# Reading a nanobody interface with UPF0102 protein A2W24_02590

The surface this nanobody covers has two parts: a helix carrying both hydrophobic and charged side chains, and a neighboring strand with an acidic loop leading into it. It belongs to the target, UPF0102 protein A2W24_02590 from the Patescibacteria group.

Target sequence: MKQFNRQTGKKAEALAVAVLREKGYKILEQNWGNKFGEIDIIAQDGKTLVFVEVKAKTGTNLGTPEEMVGQGKLGKVQQMAMRYLEGKDVPCRIDVVAVVLEASGELERLTHYENVY

Starting nanobody: EVQLVESGGGLVQPGGSLRLSCAASGFTFGDSAISWVRQAPGKGLEWIGRIIGEEYTSYNPSLKSLVTISRDNSKNTLYLQMNSLRAEDTATYYCAKPKSADNLGSSVDTLAYWGQGTTVTVSS

A model of the two together, with the target as the first chain:
Amino acid sequence: MKQFNRQTGKKAEALAVAVLREKGYKILEQNWGNKFGEIDIIAQDGKTLVFVEVKAKTGTNLGTPEEMVGQGKLGKVQQMAMRYLEGKDVPCRIDVVAVVLEASGELERLTHYENVY
Amino acid sequence: EVQLVESGGGLVQPGGSLRLSCAASGFTFGDSAISWVRQAPGKGLEWIGRIIGEEYTSYNPSLKSLVTISRDNSKNTLYLQMNSLRAEDTATYYCAKPKSADNLGSSVDTLAYWGQGTTVTVSS
Repeated sequence: MKQFNRQTGKKAEALAVAVLREKGYKILEQNWGNKFGEIDIIAQDGKTLVFVEVKAKTGTNLGTPEEMVGQGKLGKVQQMAMRYLEGKDVPCRIDVVAVVLEASGELERLTHYENVY
Repeated sequence: EVQLVESGGGLVQPGGSLRLSCAASGFTFGDSAISWVRQAPGKGLEWIGRIIGEEYTSYNPSLKSLVTISRDNSKNTLYLQMNSLRAEDTATYYCAKPKSADNLGSSVDTLAYWGQGTTVTVSS
């Protein structure tokens, strides 16, 4: 992750937000959390609360979106989601948006994986 | 209902410039991923580029120096600016959008909603 500069990560998150909005999600929070962890995006898909991890890579030699999902560390997202919920019993899920950017910063590929955990 | 209507095509001399428009309705325009695609006579579809949301553009590398995609959200209109036009740029130009933004790339295979097209002819 330290291979990506901050502008790359911010651009990937902005692209994920744009895609989620196009799909009709309501964005509730971005970068929600504290010093122990954070959730990149919290959104609402109808009645379902969606916790979204954004995975970003630059260039084709950094792997595929499938590899990015399989390498994800979703346990921390789950812990922070439980803190956000505060014991409420609402429909929820964890999604991943995998973003591959070209060296120019243009989008090469974006894939939205629903319900990955 | 999603509707896309292209306009601004016509006859232009080699070296000239032209701006095409795509009027959009039936969906939330400002957040949308919308592409320009062209088809030269007797050829297959060629993806030109895409804009996502307000500012994220991507281009076919072979066309990047010739084209610029922009949008005006107050008019629900997407634009394609073309410069230094050549005879091989003669084509029907379409705007198109995917059914869902679940998978975005440089392929036309995911594009589901298409305009009728506007024809550009580059000739002396």

Residues are numbered sequentially along each chain, not by an antibody scheme. All structures here are computed, so every effect on binding is a prediction rather than a measurement. Each design makes swaps in the current lead, initially the starting nanobody.

## 1. T57K, S58N and N103H

In CDR2, T57 grazes target E106 and S58 hydrogen-bonds to target L107's backbone, while CDR3's N103 bonds to target T111. What happens with T57K, S58N and N103H together?

The trio is predicted to diminish binding, so the start remains the current lead. No reliable pose emerges, and no single swap can be blamed.

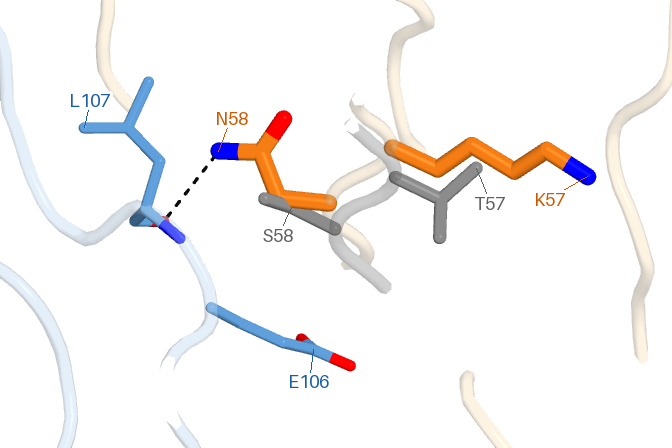
S58N and T57K near target E106 and L107, with old side chains gray, new ones orange and target residues blue. Dashes in these pictures mark polar contacts in a single prediction; the text goes by what most predictions agree on, which may be fewer bonds.

## 2. D102G

CDR3's D102 forms a salt bridge with target K23 and a backbone hydrogen bond with target H112, and lies near target E114. How does D102G fare?

It is predicted to stabilize the complex and becomes the current lead. Glycine keeps the backbone bond, and binder A101 gains contact with target E22. Relief from repulsion by E114 may outweigh the lost salt bridge.

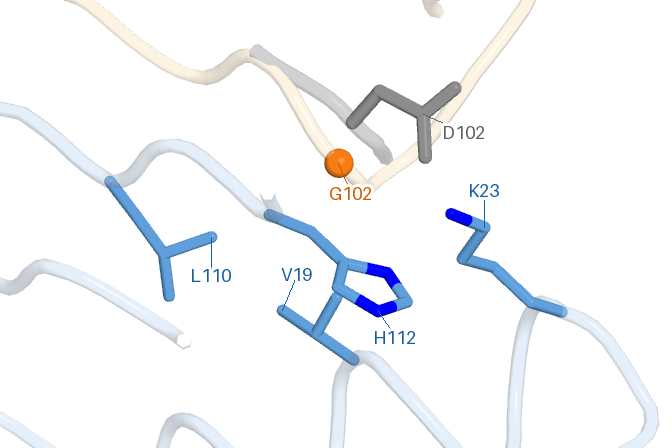
D102G beside target K23 and H112.

## 3. T57H, S58N and G102D

Binder T57 skims target E106, while S58 and G102 bond to the target backbone at L107 and H112. What do T57H, S58N and G102D do?

Together they are predicted to destabilize the complex and are dropped. The pose is uncertain. Restoring aspartate plausibly contributes, since it reverses the previous swap.

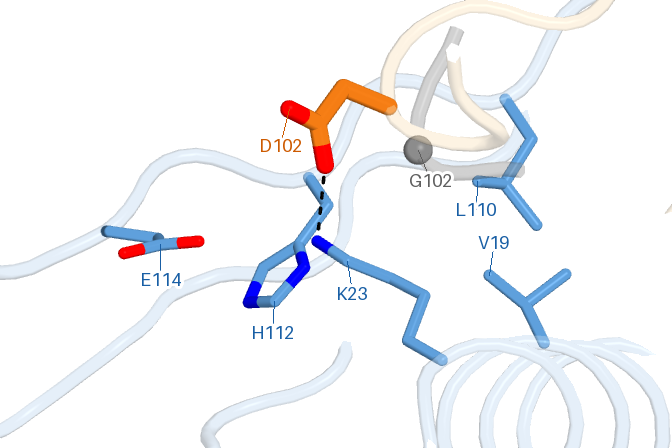
G102D near target K23, H112 and E114.

## 4. S58D

Binder S58 hydrogen-bonds to the backbone of target L107. What follows from S58D alone?

This swap is predicted to diminish binding and is set aside. There is no dependable pose to inspect, but a negative charge may sit poorly beside the target's acidic loop.

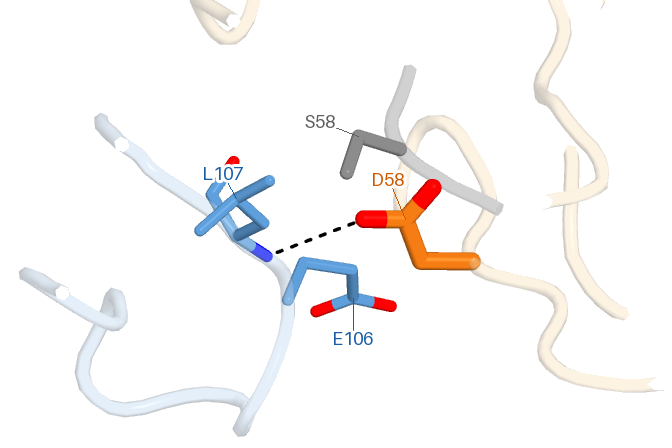
S58D beside target E106 and L107.

## 5. I52Y

CDR2's I52 rests against L15 on the target helix. What does the aromatic ring of I52Y bring?

It is predicted to destabilize the complex severely, so isoleucine stays. The nanobody cannot be placed with confidence; perhaps the ring needs more room than the helix leaves.

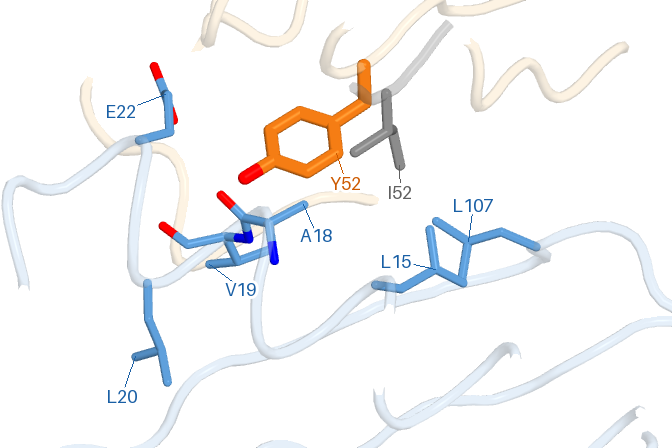
I52Y near target L15, A18 and V19.

## 6. R50L

CDR2's R50 hydrogen-bonds to target L107's backbone. How does the shorter, uncharged side chain of R50L compare?

The swap is predicted to boost binding greatly, giving a new current lead. L50 only brushes L107, but binder I52 shifts from target L15 to A18 and V19, and binder S58 gains a hydrogen bond to target E106. Binder A33 loses its backbone bond to target E22. Removing the long arginine probably lets neighboring residues settle more snugly.

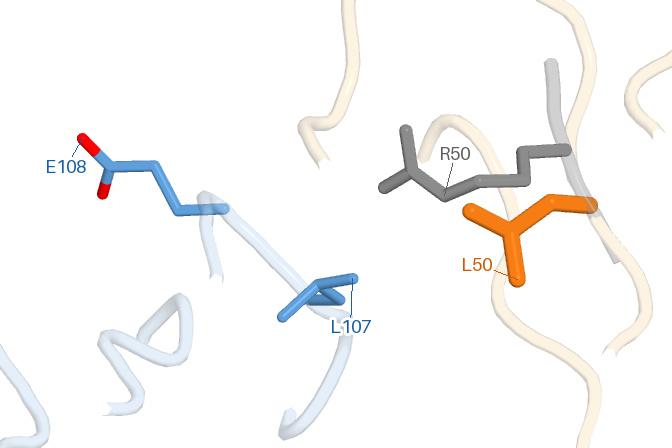
R50L beside target L107 and E108.

## 7. I52L, G102D and S106K

Binder I52 now covers target A18 and V19, G102 bonds to target H112, and CDR3's S106 lies against target E108, hydrogen-bonding to its backbone. What comes of I52L, G102D and S106K?

The combination is predicted to diminish binding sharply and is not kept. L52 holds both helix contacts, and D102 again meets target K23 and E114. K106 trades the E108 contacts for a salt bridge with target E102, while binder L104 loses contact with target L107. Weaker strand pairing may matter, though the swaps' effects are entangled.

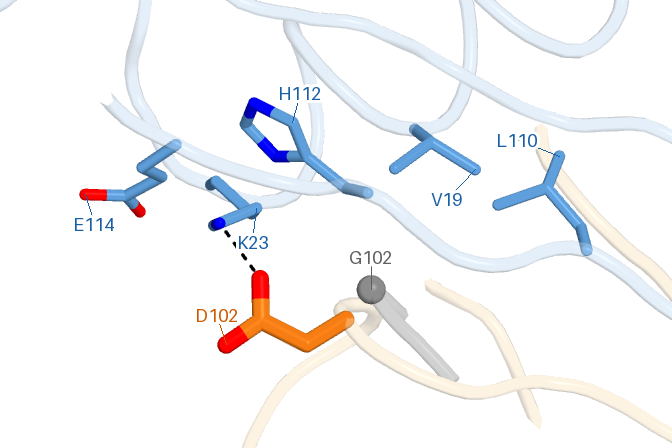
G102D among target K23, H112 and E114.

## 8. I52L

With binder I52 against target A18 and V19, does I52L alone, which merely moves a side-chain branch, matter?

It is predicted to destabilize the complex, and the current lead stands. L52 retains only A18. Binder A101 gains a backbone bond to target E22, but binder K97 loses its salt bridge there, and binder D31 leaves target R21. Shape seems to count here as well as hydrophobicity.

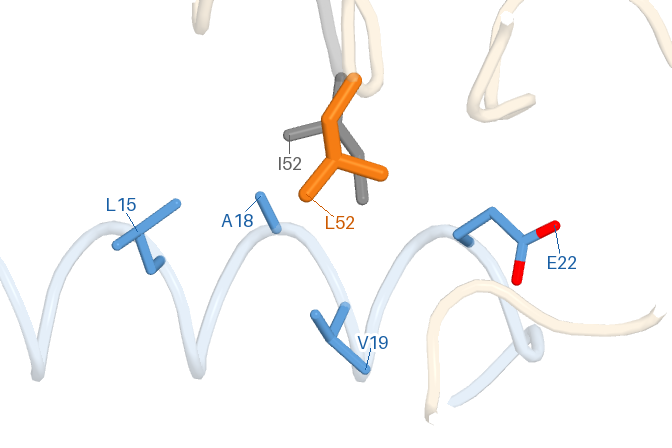
I52L facing target A18, V19 and E22.

## 9. D31E, I52W and S58Y

CDR1's D31 touches target R21 and E22, I52 meets target A18 and V19, and S58 bonds to target E106 and L107. What if D31E, I52W and S58Y enlarge all three?

This design is predicted to diminish binding greatly and is discarded. It yields no trustworthy pose, so crowding is only a possible explanation.

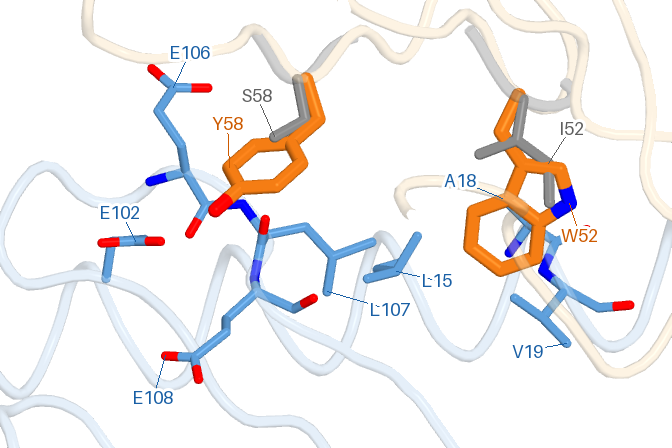
I52W and S58Y laid onto the earlier design's pose, near target A18, V19, E106 and L107.

## 10. T57V, S58D and G102S

Binder T57 brushes target E106, S58 bonds to target E106 and L107, and G102 pairs with target H112. Where do T57V, S58D and G102S take the design?

They are predicted to destabilize the complex strongly and are left behind. The nanobody adopts a different pose with only glancing contacts at these positions: V57 with target Q7, D58 with target Q7 and K11, and S102 with target V19, L107 and L110. S58D is a plausible contributor, given its result alone.

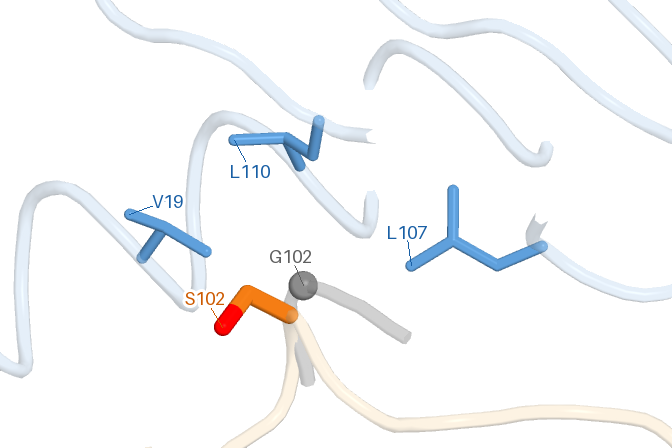
G102S near target V19, L107 and L110, with the old binder laid onto the new pose.

## 11. Y56N, G102T and S106V

CDR2's Y56 leans on target L15, while G102 and S106 bond to the target backbone at H112 and E108. What is the effect of Y56N, G102T and S106V?

The set is predicted to boost binding, and all three enter the current lead. N56 only skims the target helix. T102 keeps the H112 bond and adds one to target K23, and V106 keeps its backbone pairing and packing with E108.

Elsewhere, binder S58 gains packing against target L107, and binder A101 and N103 gain hydrogen bonds to target E22 and T111. Binder D31 and K97 lose their E22 contacts, as binder L104 does with L107. Threonine may help by reaching K23 without a negative charge, but no swap can take individual credit.

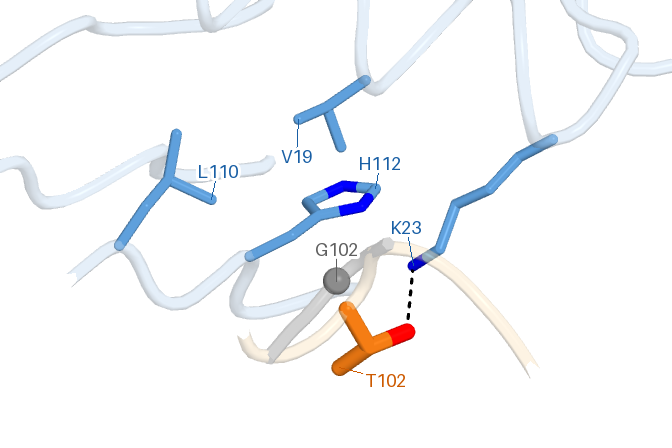
G102T beside target K23 and H112.

## 12. A33L

CDR1's A33 makes slight contact with target E22. What does the longer side chain of A33L do?

It is predicted to diminish binding steeply, so alanine remains. L33 still hardly meets E22, while binder K97 regains its salt bridge there and binder L104 settles against target L107 and L110. These contacts do not explain the result.

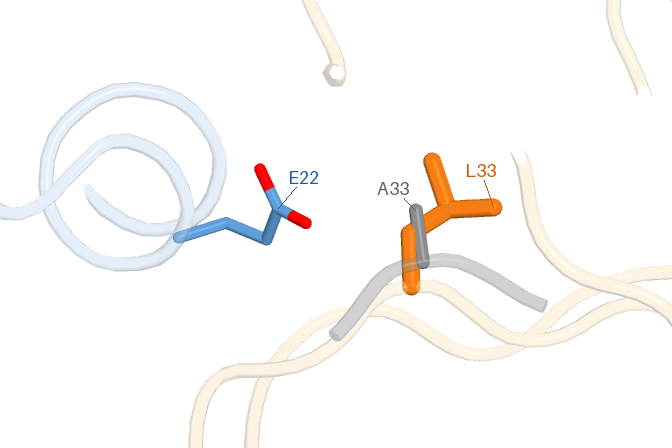
A33L next to target E22.

## 13. N103S

Binder N103 hydrogen-bonds to T111 on the target strand. How does N103S, smaller but still polar, perform?

Serine is predicted to destabilize the complex and is not adopted. It only grazes target L110 and T111, probably being too short to keep the bond.

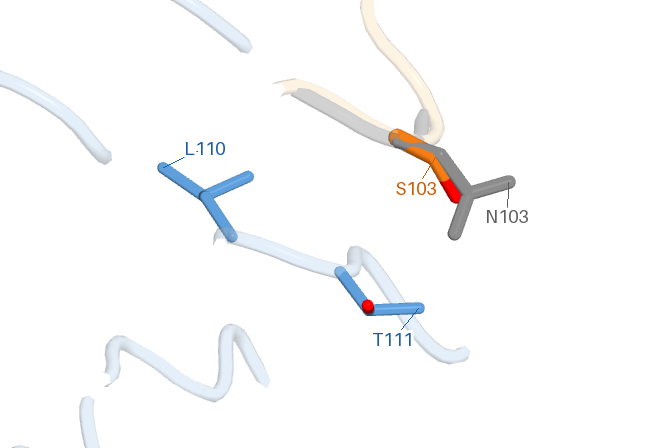
N103S near target L110 and T111.

## 14. I52W

Binder I52 still sits against target A18 and V19. What does I52W do by itself?

Tryptophan is predicted to diminish binding drastically, leaving the current lead unchanged. No convincing pose results. As with tyrosine, the ring is probably too bulky.

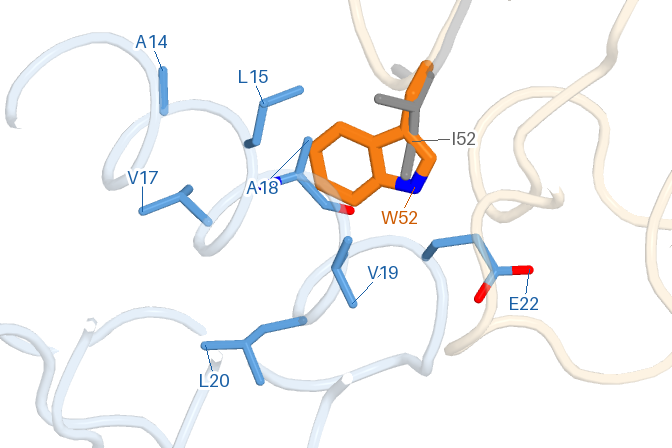
I52W laid onto the earlier design's pose, near target L15, A18 and V19.

## 15. Y59Q

CDR2's Y59 hydrogen-bonds through its backbone to target E106. Does changing the side chain with Y59Q make a difference?

The swap is predicted to destabilize the complex greatly, and tyrosine stays. Q59 makes the same bond, so the contacts offer no explanation. The ring might support the nanobody's own structure.

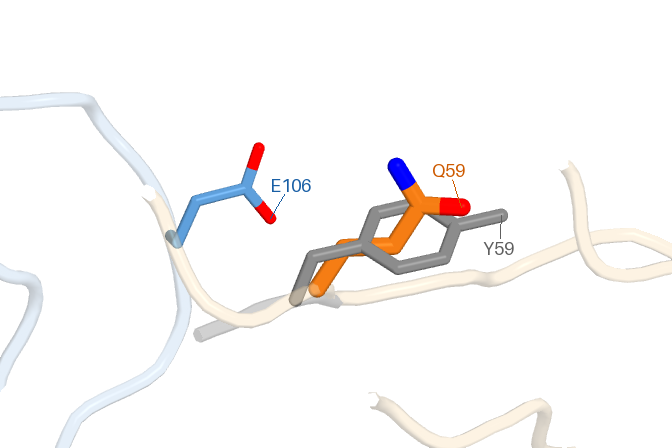
Y59Q beside target E106.

## 16. A101V

CDR3's A101 nestles against target V19 and E22, with a backbone hydrogen bond to the latter. What changes with A101V?

It is predicted to leave binding about the same, so the current lead is retained. V101 adds contact with target K23 but loses the hydrogen bond. Binder K97 regains its salt bridge with target E22, and binder L104 its contact with target L107. The gains and loss may cancel.

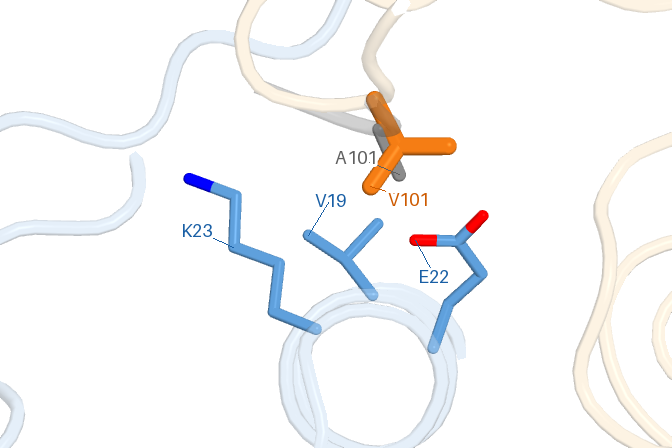
A101V among target V19, E22 and K23.

## What this target wants from a binder

The best overall is design 11, which differs from the start by R50L, Y56N, D102T and S106V. Together these swaps are predicted to boost binding greatly, with moderate confidence in the modeled interface.

Final nanobody: EVQLVESGGGLVQPGGSLRLSCAASGFTFGDSAISWVRQAPGKGLEWIGLIIGEENTSYNPSLKSLVTISRDNSKNTLYLQMNSLRAEDTATYYCAKPKSATNLGVSVDTLAYWGQGTTVTVSS

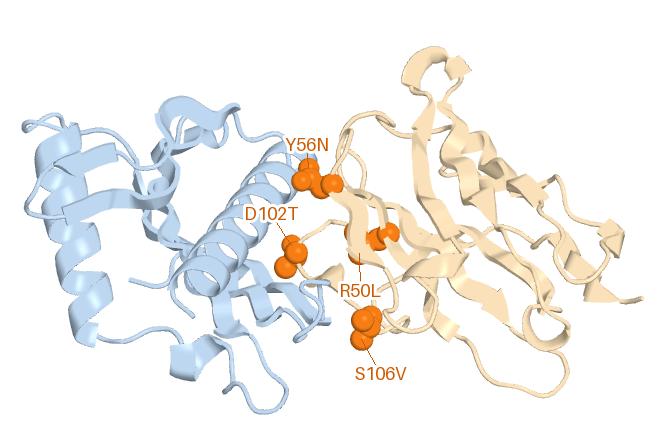
The whole final complex, with the target pale blue, the binder pale orange and side chains that differ from the start as orange spheres.

Against the target helix, the predictions favor isoleucine at binder position 52, covering target A18 and V19, with leucine rather than arginine nearby at 50. Alanine is preferred to leucine at 33, while 101 accepts alanine or valine.

At the acidic loop, they favor a small, neutral serine at binder position 58 and tyrosine at 59. Both hydrogen-bond to target E106, which also forms a salt bridge with framework K64.

Along the strand, they favor backbone pairing of binder positions 102, 104 and 106 with target H112, L110 and E108, plus asparagine at 103 to reach target T111. Position 102 does best uncharged, as glycine or, alongside N56 and V106, as threonine.

The predictions argue against aromatic rings or leucine at binder position 52, aspartate at 58 or 102, and glutamine at 59. They also suggest that an added salt bridge does not by itself make a better design.